The target is ketosteroid isomerase from Oscillatoriophycideae.

Target sequence: MSPTEIEQLLIQYYHQVATLNPENWLQTFAEDALVYDPVGKPPLNVQQDAHKFFEILSKFYDKLDVTPEKIFVAGHAAAVNWKMNVVTKNGRTAEAEGIAIIEFNEAGKIQKLQSYWDEAAMKAKLMG

Starting minibinder: SEEARLKAQLRARMKRLEARAERHDAIKRRAERRLKATGSGEERARLKAKINDLLTKMGPIYWTVGELFDALRSESGLEADVARLEAAAQ

The predicted pose of the binder on its target:
Amino acid sequence: MSPTEIEQLLIQYYHQVATLNPENWLQTFAEDALVYDPVGKPPLNVQQDAHKFFEILSKFYDKLDVTPEKIFVAGHAAAVNWKMNVVTKNGRTAEAEGIAIIEFNEAGKIQKLQSYWDEAAMKAKLMG
Amino acid sequence: SEEARLKAQLRARMKRLEARAERHDAIKRRAERRLKATGSGEERARLKAKINDLLTKMGPIYWTVGELFDALRSESGLEADVARLEAAAQ
Repeated sequence: MSPTEIEQLLIQYYHQVATLNPENWLQTFAEDALVYDPVGKPPLNVQQDAHKFFEILSKFYDKLDVTPEKIFVAGHAAAVNWKMNVVTKNGRTAEAEGIAIIEFNEAGKIQKLQSYWDEAAMKAKLMG
Repeated sequence: SEEARLKAQLRARMKRLEARAERHDAIKRRAERRLKATGSGEERARLKAKINDLLTKMGPIYWTVGELFDALRSESGLEADVARLEAAAQ
């Protein structure tokens, strides 16, 4: 894939995350892909864990938007600076930003996604 | 095995928490239907407060469900996770 095709794929990827739909999310991944979100937690095995992951998110968040602010492509990988805005079911809001490192396989699917961000800090902003 | 037994404890706890959240959600859905049907300003205010209260109770439950999901995906440290998550629920 060209750098421009990778950028377009990643813009669409983050758009699909906002749907909170595991089937949409799974389309971008290799079958055996791993997601570290955030890095430091046990990885998600995308095929095994996608449905439960989004079930939990959907019960907690009314809205979860992630915007890729900058995308840097190198080789079979990309680095993304993103910003996230969330709204909980009872109307609380928070913002976060982070860096994702995304590795693609030869078929153009995401093989590994590692998100670096302070999830605990965002969740603390949502406590009330 | 000990690992399998600990994971079974976490799964059973997750199911109980999810069931509690679902009971709150059922009450919330009834209040939402009543809110759509009522013309009384006082009843509307009371129902909105009740719905907000239920959502506030459900949030921490799903927070804990998420922590249990993380623990179930862990390869190590299950005894510490079980103790921590049990203490948090007390």

All structures and binding outcomes here are computer predictions, not measurements.

What happens when the binder's second helix takes p.Thr56Ser, p.Phe69Arg, p.Asp70Tyr and p.Arg73Phe? The set is predicted to be strongly deleterious, and the model finds no reliable placement for it. In the template, the best design so far, Phe69 lies against target Leu44, Asp49, Lys52, Phe53 and Ile56. Charged arginine probably suits this partly oily patch poorly, though the blame cannot be assigned.

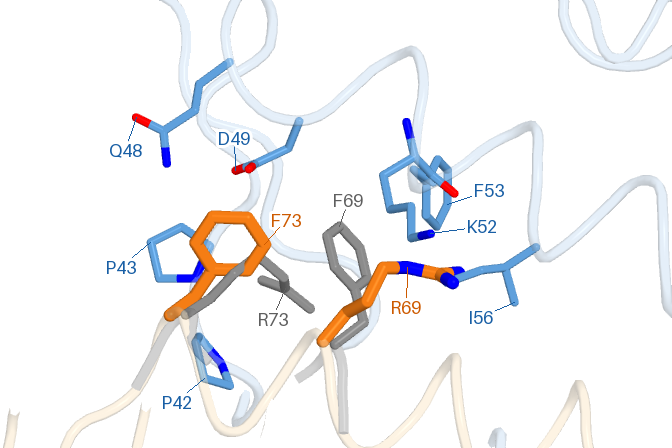
p.Phe69Arg and p.Arg73Phe are overlaid on the template's pose near target Pro42, Asp49 and Phe53, with old side chains gray, new ones orange and target residues blue. Each close-up shows one of several predicted models, with close polar atoms joined by dashes; a bond that most other predictions lack is treated as absent in the text.

How do p.Leu55Trp, p.Tyr62Asp, p.Trp63Gln and p.Phe69Met fare? They are computed to be highly unfavorable, with no dependable pose. Among the aromatic rings removed from helix 2 is that of Trp63, which covered target Phe60, Lys123 and Met127, so lost nonpolar contact is a plausible cause.

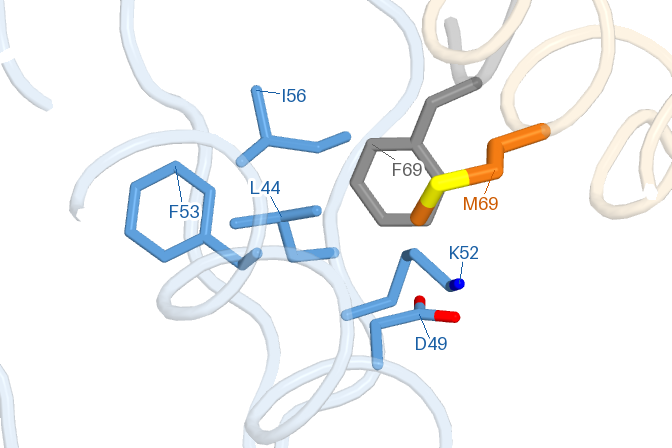
p.Phe69Met is shown with target Leu44, Phe53 and Ile56.

Does p.Thr38Ser, in a binder loop, matter? It is predicted to be neutral, and the template stays. Neither side chain keeps in contact with the target.

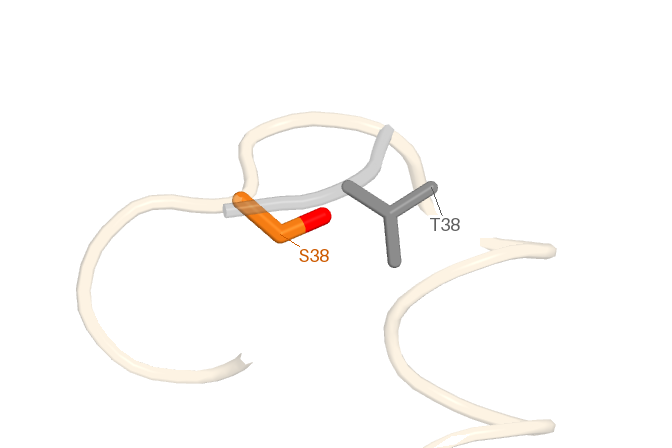
p.Thr38Ser has no target residue near enough to draw.

What does p.Tyr62Leu do in helix 2? The change is computed to be unfavorable. Tyrosine rests against target Lys59, while leucine reaches Phe60 as well, and binder Met14 settles against target Lys52. These added contacts do not explain the decline.

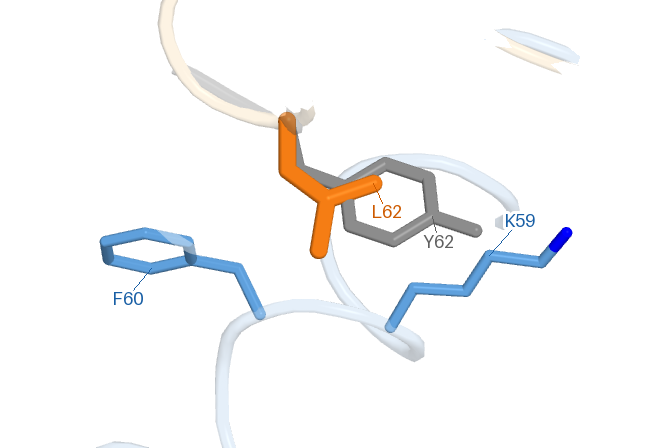
p.Tyr62Leu appears beside target Lys59 and Phe60.

What of p.Asn52Gln, p.Phe69Gln, p.Asp70Gly and p.Arg73Trp, all in helix 2? This variant is predicted to be deleterious. Binder Gln52 hydrogen-bonds to the backbone of target Asn90, and Trp73 to target Asp49. However, Gln69 retains only target Lys52 and Ile56, and Gly70 gives up the salt bridge to target Lys41. The new hydrogen bonds apparently cannot make up for the losses.

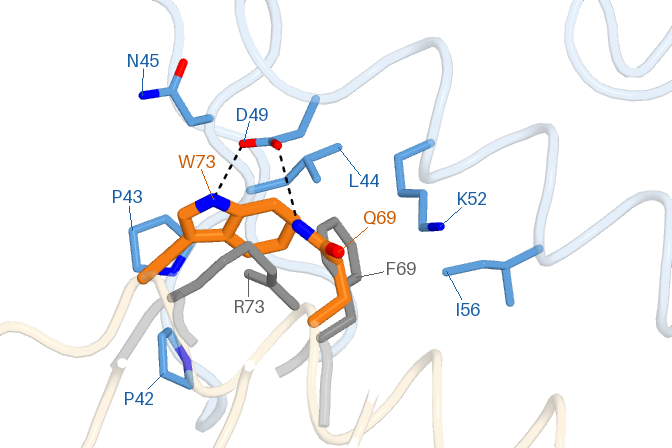
p.Arg73Trp and p.Phe69Gln are drawn with target Leu44, Asp49, Lys52 and Ile56.

Where do p.Met14Gln, p.Leu55Glu, p.Tyr62Ala and p.Phe69Lys lead? The result is computed to be very unfavorable, and the binding mode becomes uncertain. Each substitution removes hydrophobic surface, including that of binder Leu55, which leaned on target Lys89 and Asn90. Several losses may add up.

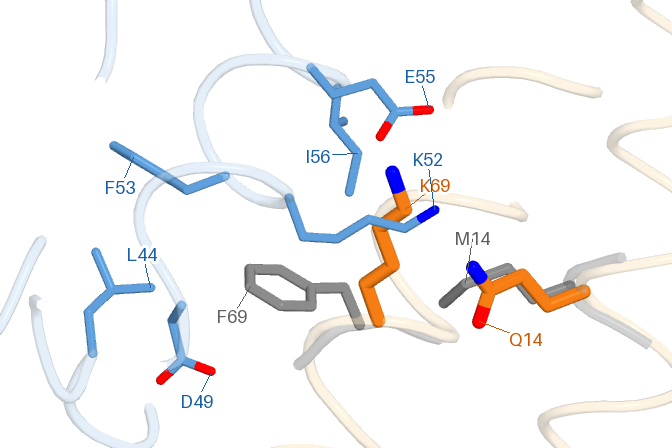
p.Phe69Lys and p.Met14Gln are superimposed on the template's pose near target Lys52, Phe53 and Ile56.

What does p.Phe69Glu do alone? It is predicted to be severely deleterious. Glutamate holds on to target Lys52 but loses Leu44, Asp49, Phe53 and Ile56, and binder Arg73 slips off target Pro42. This isolates position 69 as important. A carboxylate is probably costly to bury among nonpolar groups, particularly near the like charge of target Asp49.

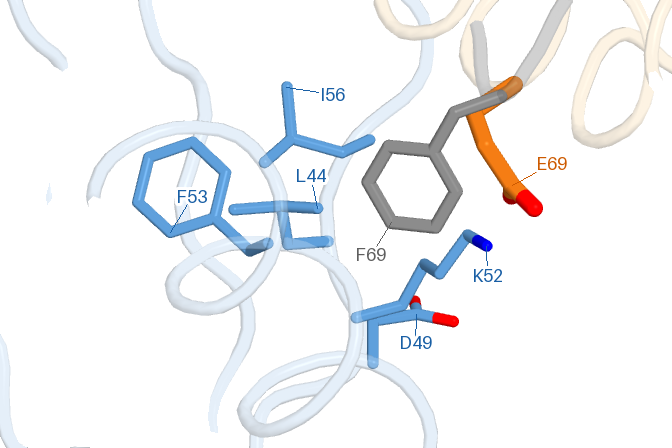
p.Phe69Glu sits amid target Leu44, Asp49, Lys52, Phe53 and Ile56.

How does helix 2 respond to p.Leu55Thr, p.Tyr62Trp, p.Asp70Leu and p.Arg73Leu? The combination is computed to be unfavorable. Thr55 keeps its predecessor's neighbors, Trp62 adds target Phe60, and both new leucines meet target Leu44. Gone are the salt bridge from position 70 to target Lys41 and the hydrogen bonds from position 73 to the backbone of target Pro42 and Pro43. New salt bridges form elsewhere, so the cause is unclear.

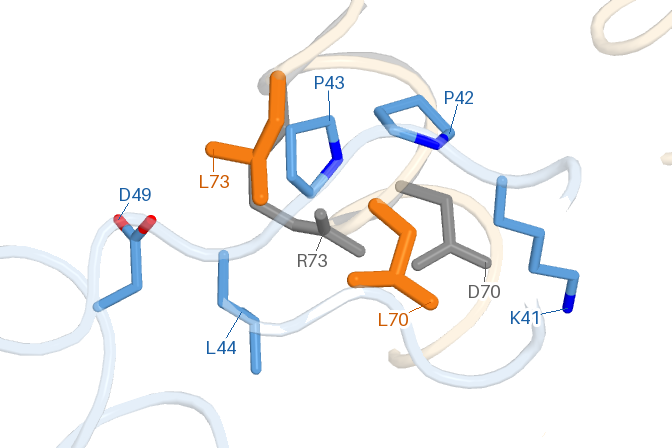
p.Arg73Leu and p.Asp70Leu are shown with target Lys41, Leu44 and Asp49.

What follows from p.Glu18Lys, p.Val65Ser, p.Phe69Met and p.Arg73Tyr? The effect is predicted to be strongly deleterious, leaving no trustworthy pose. Glu18, in helix 1, formed a salt bridge with target Lys52, which a lysine would be expected to repel. Serine also offers target Ile56 less nonpolar surface than Val65 did.

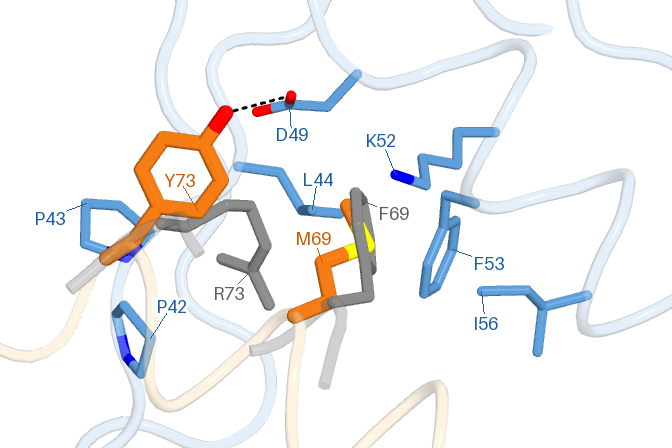
p.Phe69Met and p.Arg73Tyr appear with target Pro42, Leu44 and Phe53.

And p.Asn52His, p.Gly59Glu, p.Phe69Tyr and p.Asp70Phe in helix 2? Together they are predicted to be neutral, so none is carried forward. His52 hydrogen-bonds to target Asn90, and Glu59 pairs with target Arg92. Tyr69 hydrogen-bonds to target Asp49 but leaves target Leu44 and Phe53, which Phe70 now covers. Gains and losses may cancel.

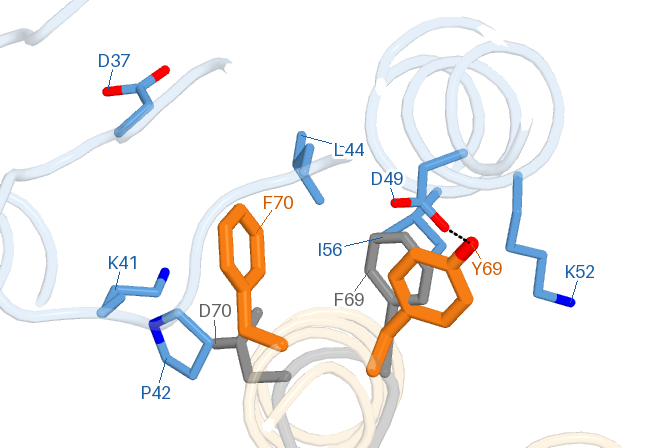
p.Phe69Tyr and p.Asp70Phe are drawn near target Lys41, Leu44 and Asp49.

What comes of p.Met14Trp, p.Tyr62Leu, p.Phe69Trp and p.Arg73Glu? This set is computed to be highly unfavorable and cannot be placed with confidence. It includes the Leu62 that fared worse alone. Tryptophan may also crowd the site of binder Phe69, and Glu73 brings negative charge toward target Asp49.

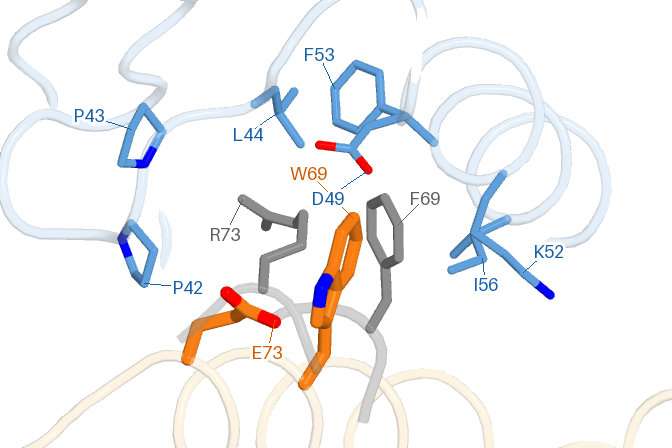
p.Phe69Trp and p.Arg73Glu are shown with target Leu44, Asp49 and Phe53.

How do p.Gly41Arg, p.Thr56Ala, p.Arg73Lys and p.Ser74Arg perform? They are predicted to be deleterious. Binder Arg41 makes no lasting contact, while Arg74, in the loop after helix 2, meets target Pro42. Lys73 trades arginine's backbone hydrogen bonds for a salt bridge with target Asp49, and Ala56 loses the hydrogen bond to target Asn90. The contacts single out no culprit.

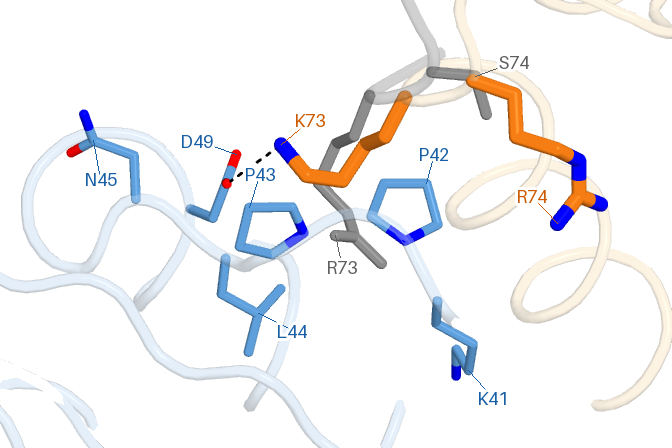
p.Arg73Lys and p.Ser74Arg lie near target Pro42, Leu44 and Asp49.

What about p.Gly66Val in helix 2? It is computed to be unfavorable. Glycine grazes target Ile56, and valine only brushes that residue and target Lys41. Salt bridges appear elsewhere, so the contacts give no clear reason, though a branched side chain may disturb how the helix sits.

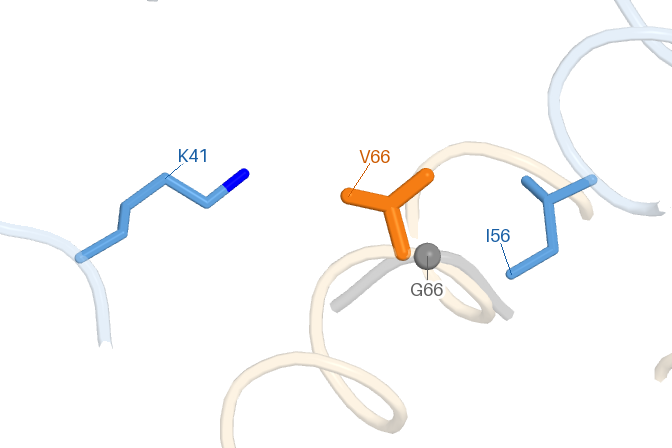
p.Gly66Val is drawn with target Lys41 and Ile56.

What is the effect of p.Met14Leu, p.Glu18Phe, p.Val65Ala and p.Arg73Ala? It is predicted to be severely deleterious, with no convincing complex. Phe69 is intact but apparently not enough. The variant removes Glu18's charge partner for target Lys52, trims Val65 beside target Ile56 and strips away Arg73's hydrogen-bonding group.

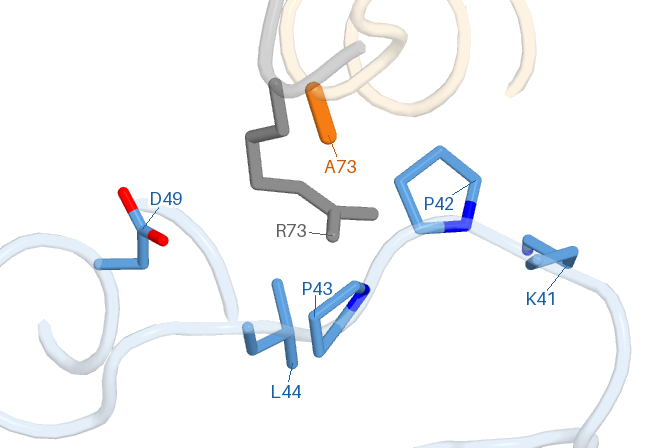
p.Arg73Ala is shown with target Pro42, Pro43 and Leu44.

How does p.Asp70Phe fare alone? It is computed to be favorable and becomes the new template. Aspartate's salt bridge to target Lys41 gives way to a ring lying against target Lys41, Leu44 and Phe53, probably extending the hydrophobic contact made by binder Phe69. Binder Arg73 exchanges its backbone hydrogen bonds for a salt bridge with target Asp49.

Further along the interface, binder Trp63 reaches target Glu119 and binder Glu67 pairs with target Lys123, although both contacts also arose in poorer variants. The earlier neutral variant contained Phe70 too, which suggests that its other substitutions together offset the benefit.

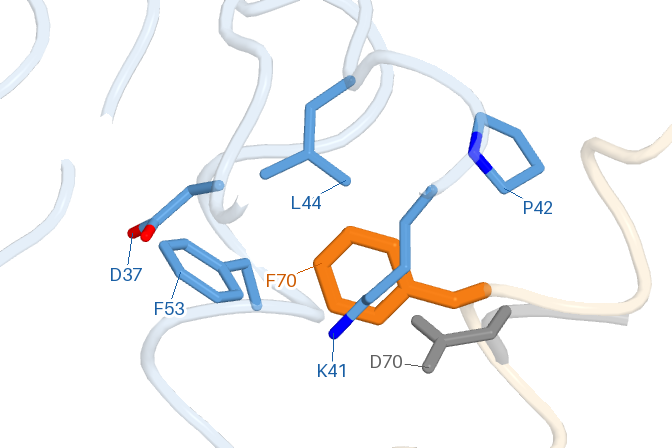
p.Asp70Phe appears with target Lys41, Leu44 and Phe53.

What happens to this template with p.Trp63Phe, p.Glu67Val, p.Phe70Thr and p.Arg73Gln? The outcome is predicted to be strongly deleterious. Phe63 keeps target Lys123 but loses Phe60, Glu119 and Met127, while Thr70 retains only target Lys41. Val67 and Gln73 cannot form the salt bridges to target Lys123 and Asp49. Nonpolar coverage and charge pairing shrink together, and both probably contribute.

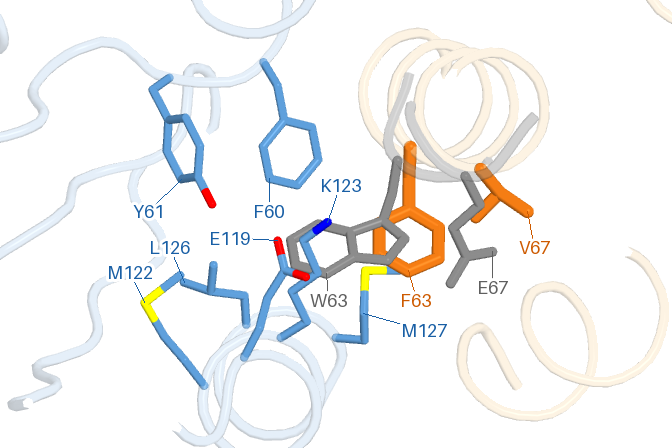
p.Trp63Phe and p.Glu67Val are drawn with target Phe60, Glu119, Lys123 and Met127.

What do p.Met14Arg, p.Glu22Arg, p.Tyr62Leu and p.Arg73Glu bring? They are computed to be very unfavorable, and the pose is left unresolved. Glu73 would face its own charge at target Asp49, where arginine formed a salt bridge. The new helix 1 arginines may also be repelled by target Lys52 and Lys59, and Leu62 has already fared poorly.

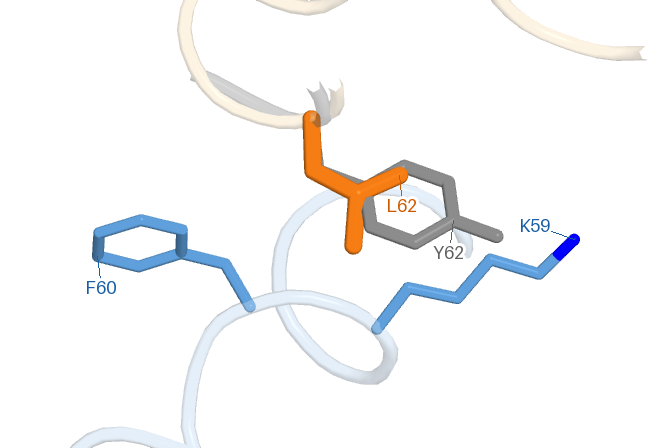
p.Tyr62Leu is overlaid on the template's pose beside target Lys59 and Phe60.

How do p.Gln9Glu, p.Arg13Ile, p.Thr56Ser and p.Arg73Lys work out? The set is predicted to be beneficial, and it is carried forward. Positions 9 and 13, in helix 1, make no persistent target contact before or after. Ser56 only skims target Asn90, losing threonine's hydrogen bond. Lys73 keeps the contact with target Pro42 and the salt bridge to Asp49, and adds a hydrogen bond to the backbone of target Pro43. That may help, but Lys73 also appeared in a poorer variant, and no substitution here earns the credit alone.

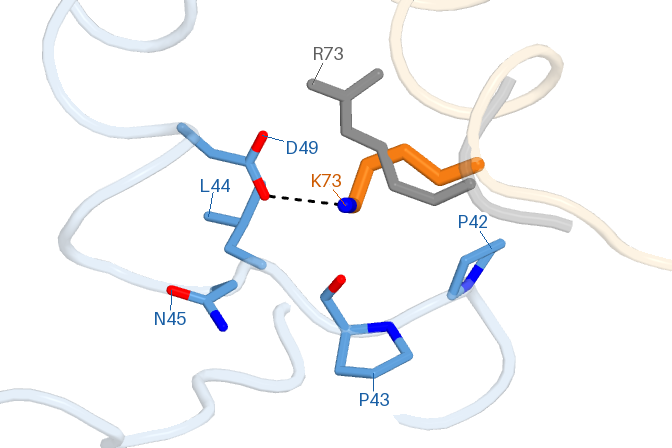
p.Arg73Lys is shown with target Pro42, Pro43 and Asp49.

This variant is the best overall, with a confidently modelled interface and much better predicted binding than the start. It carries p.Gln9Glu, p.Arg13Ile, p.Thr56Ser, p.Asp70Phe and p.Arg73Lys.

Final sequence: SEEARLKAELRAIMKRLEARAERHDAIKRRAERRLKATGSGEERARLKAKINDLLSKMGPIYWTVGELFFALKSESGLEADVARLEAAAQ

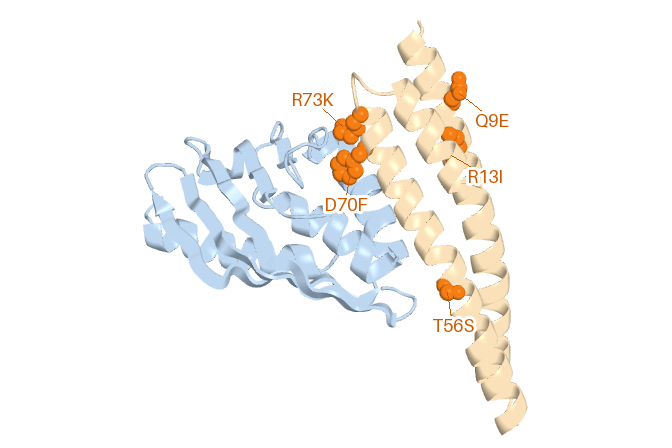
The final complex has the target in pale blue, the binder in pale orange and side chains that differ from the start as orange spheres.

For this target, the predictions favor a binder whose second helix presents a row of aromatic side chains. The clearest evidence is for Phe69 and Phe70 over the patch around target Leu44 and Phe53, and for tyrosine over leucine at 62, beside target Lys59 and Phe60. The best design also sets Trp63 against target Phe60 and Met127, with nonpolar support from Val65 on target Ile56, Pro60 on target Met127 and Leu55 on target Lys89 and Asn90.

Around these, the predictions favor complementary charges, though none is tested alone: binder Glu18 for target Lys52, Glu67 for target Lys123, and lysine or arginine at 73 for target Asp49. They argue against glutamate at 69 and valine in place of Gly66 and, less directly, against other charged residues at 69, an acid at 73 or a smaller side chain at 63. Extra contacts alone do not guarantee better predicted binding, and at position 70 a well-placed ring is favored over a salt bridge.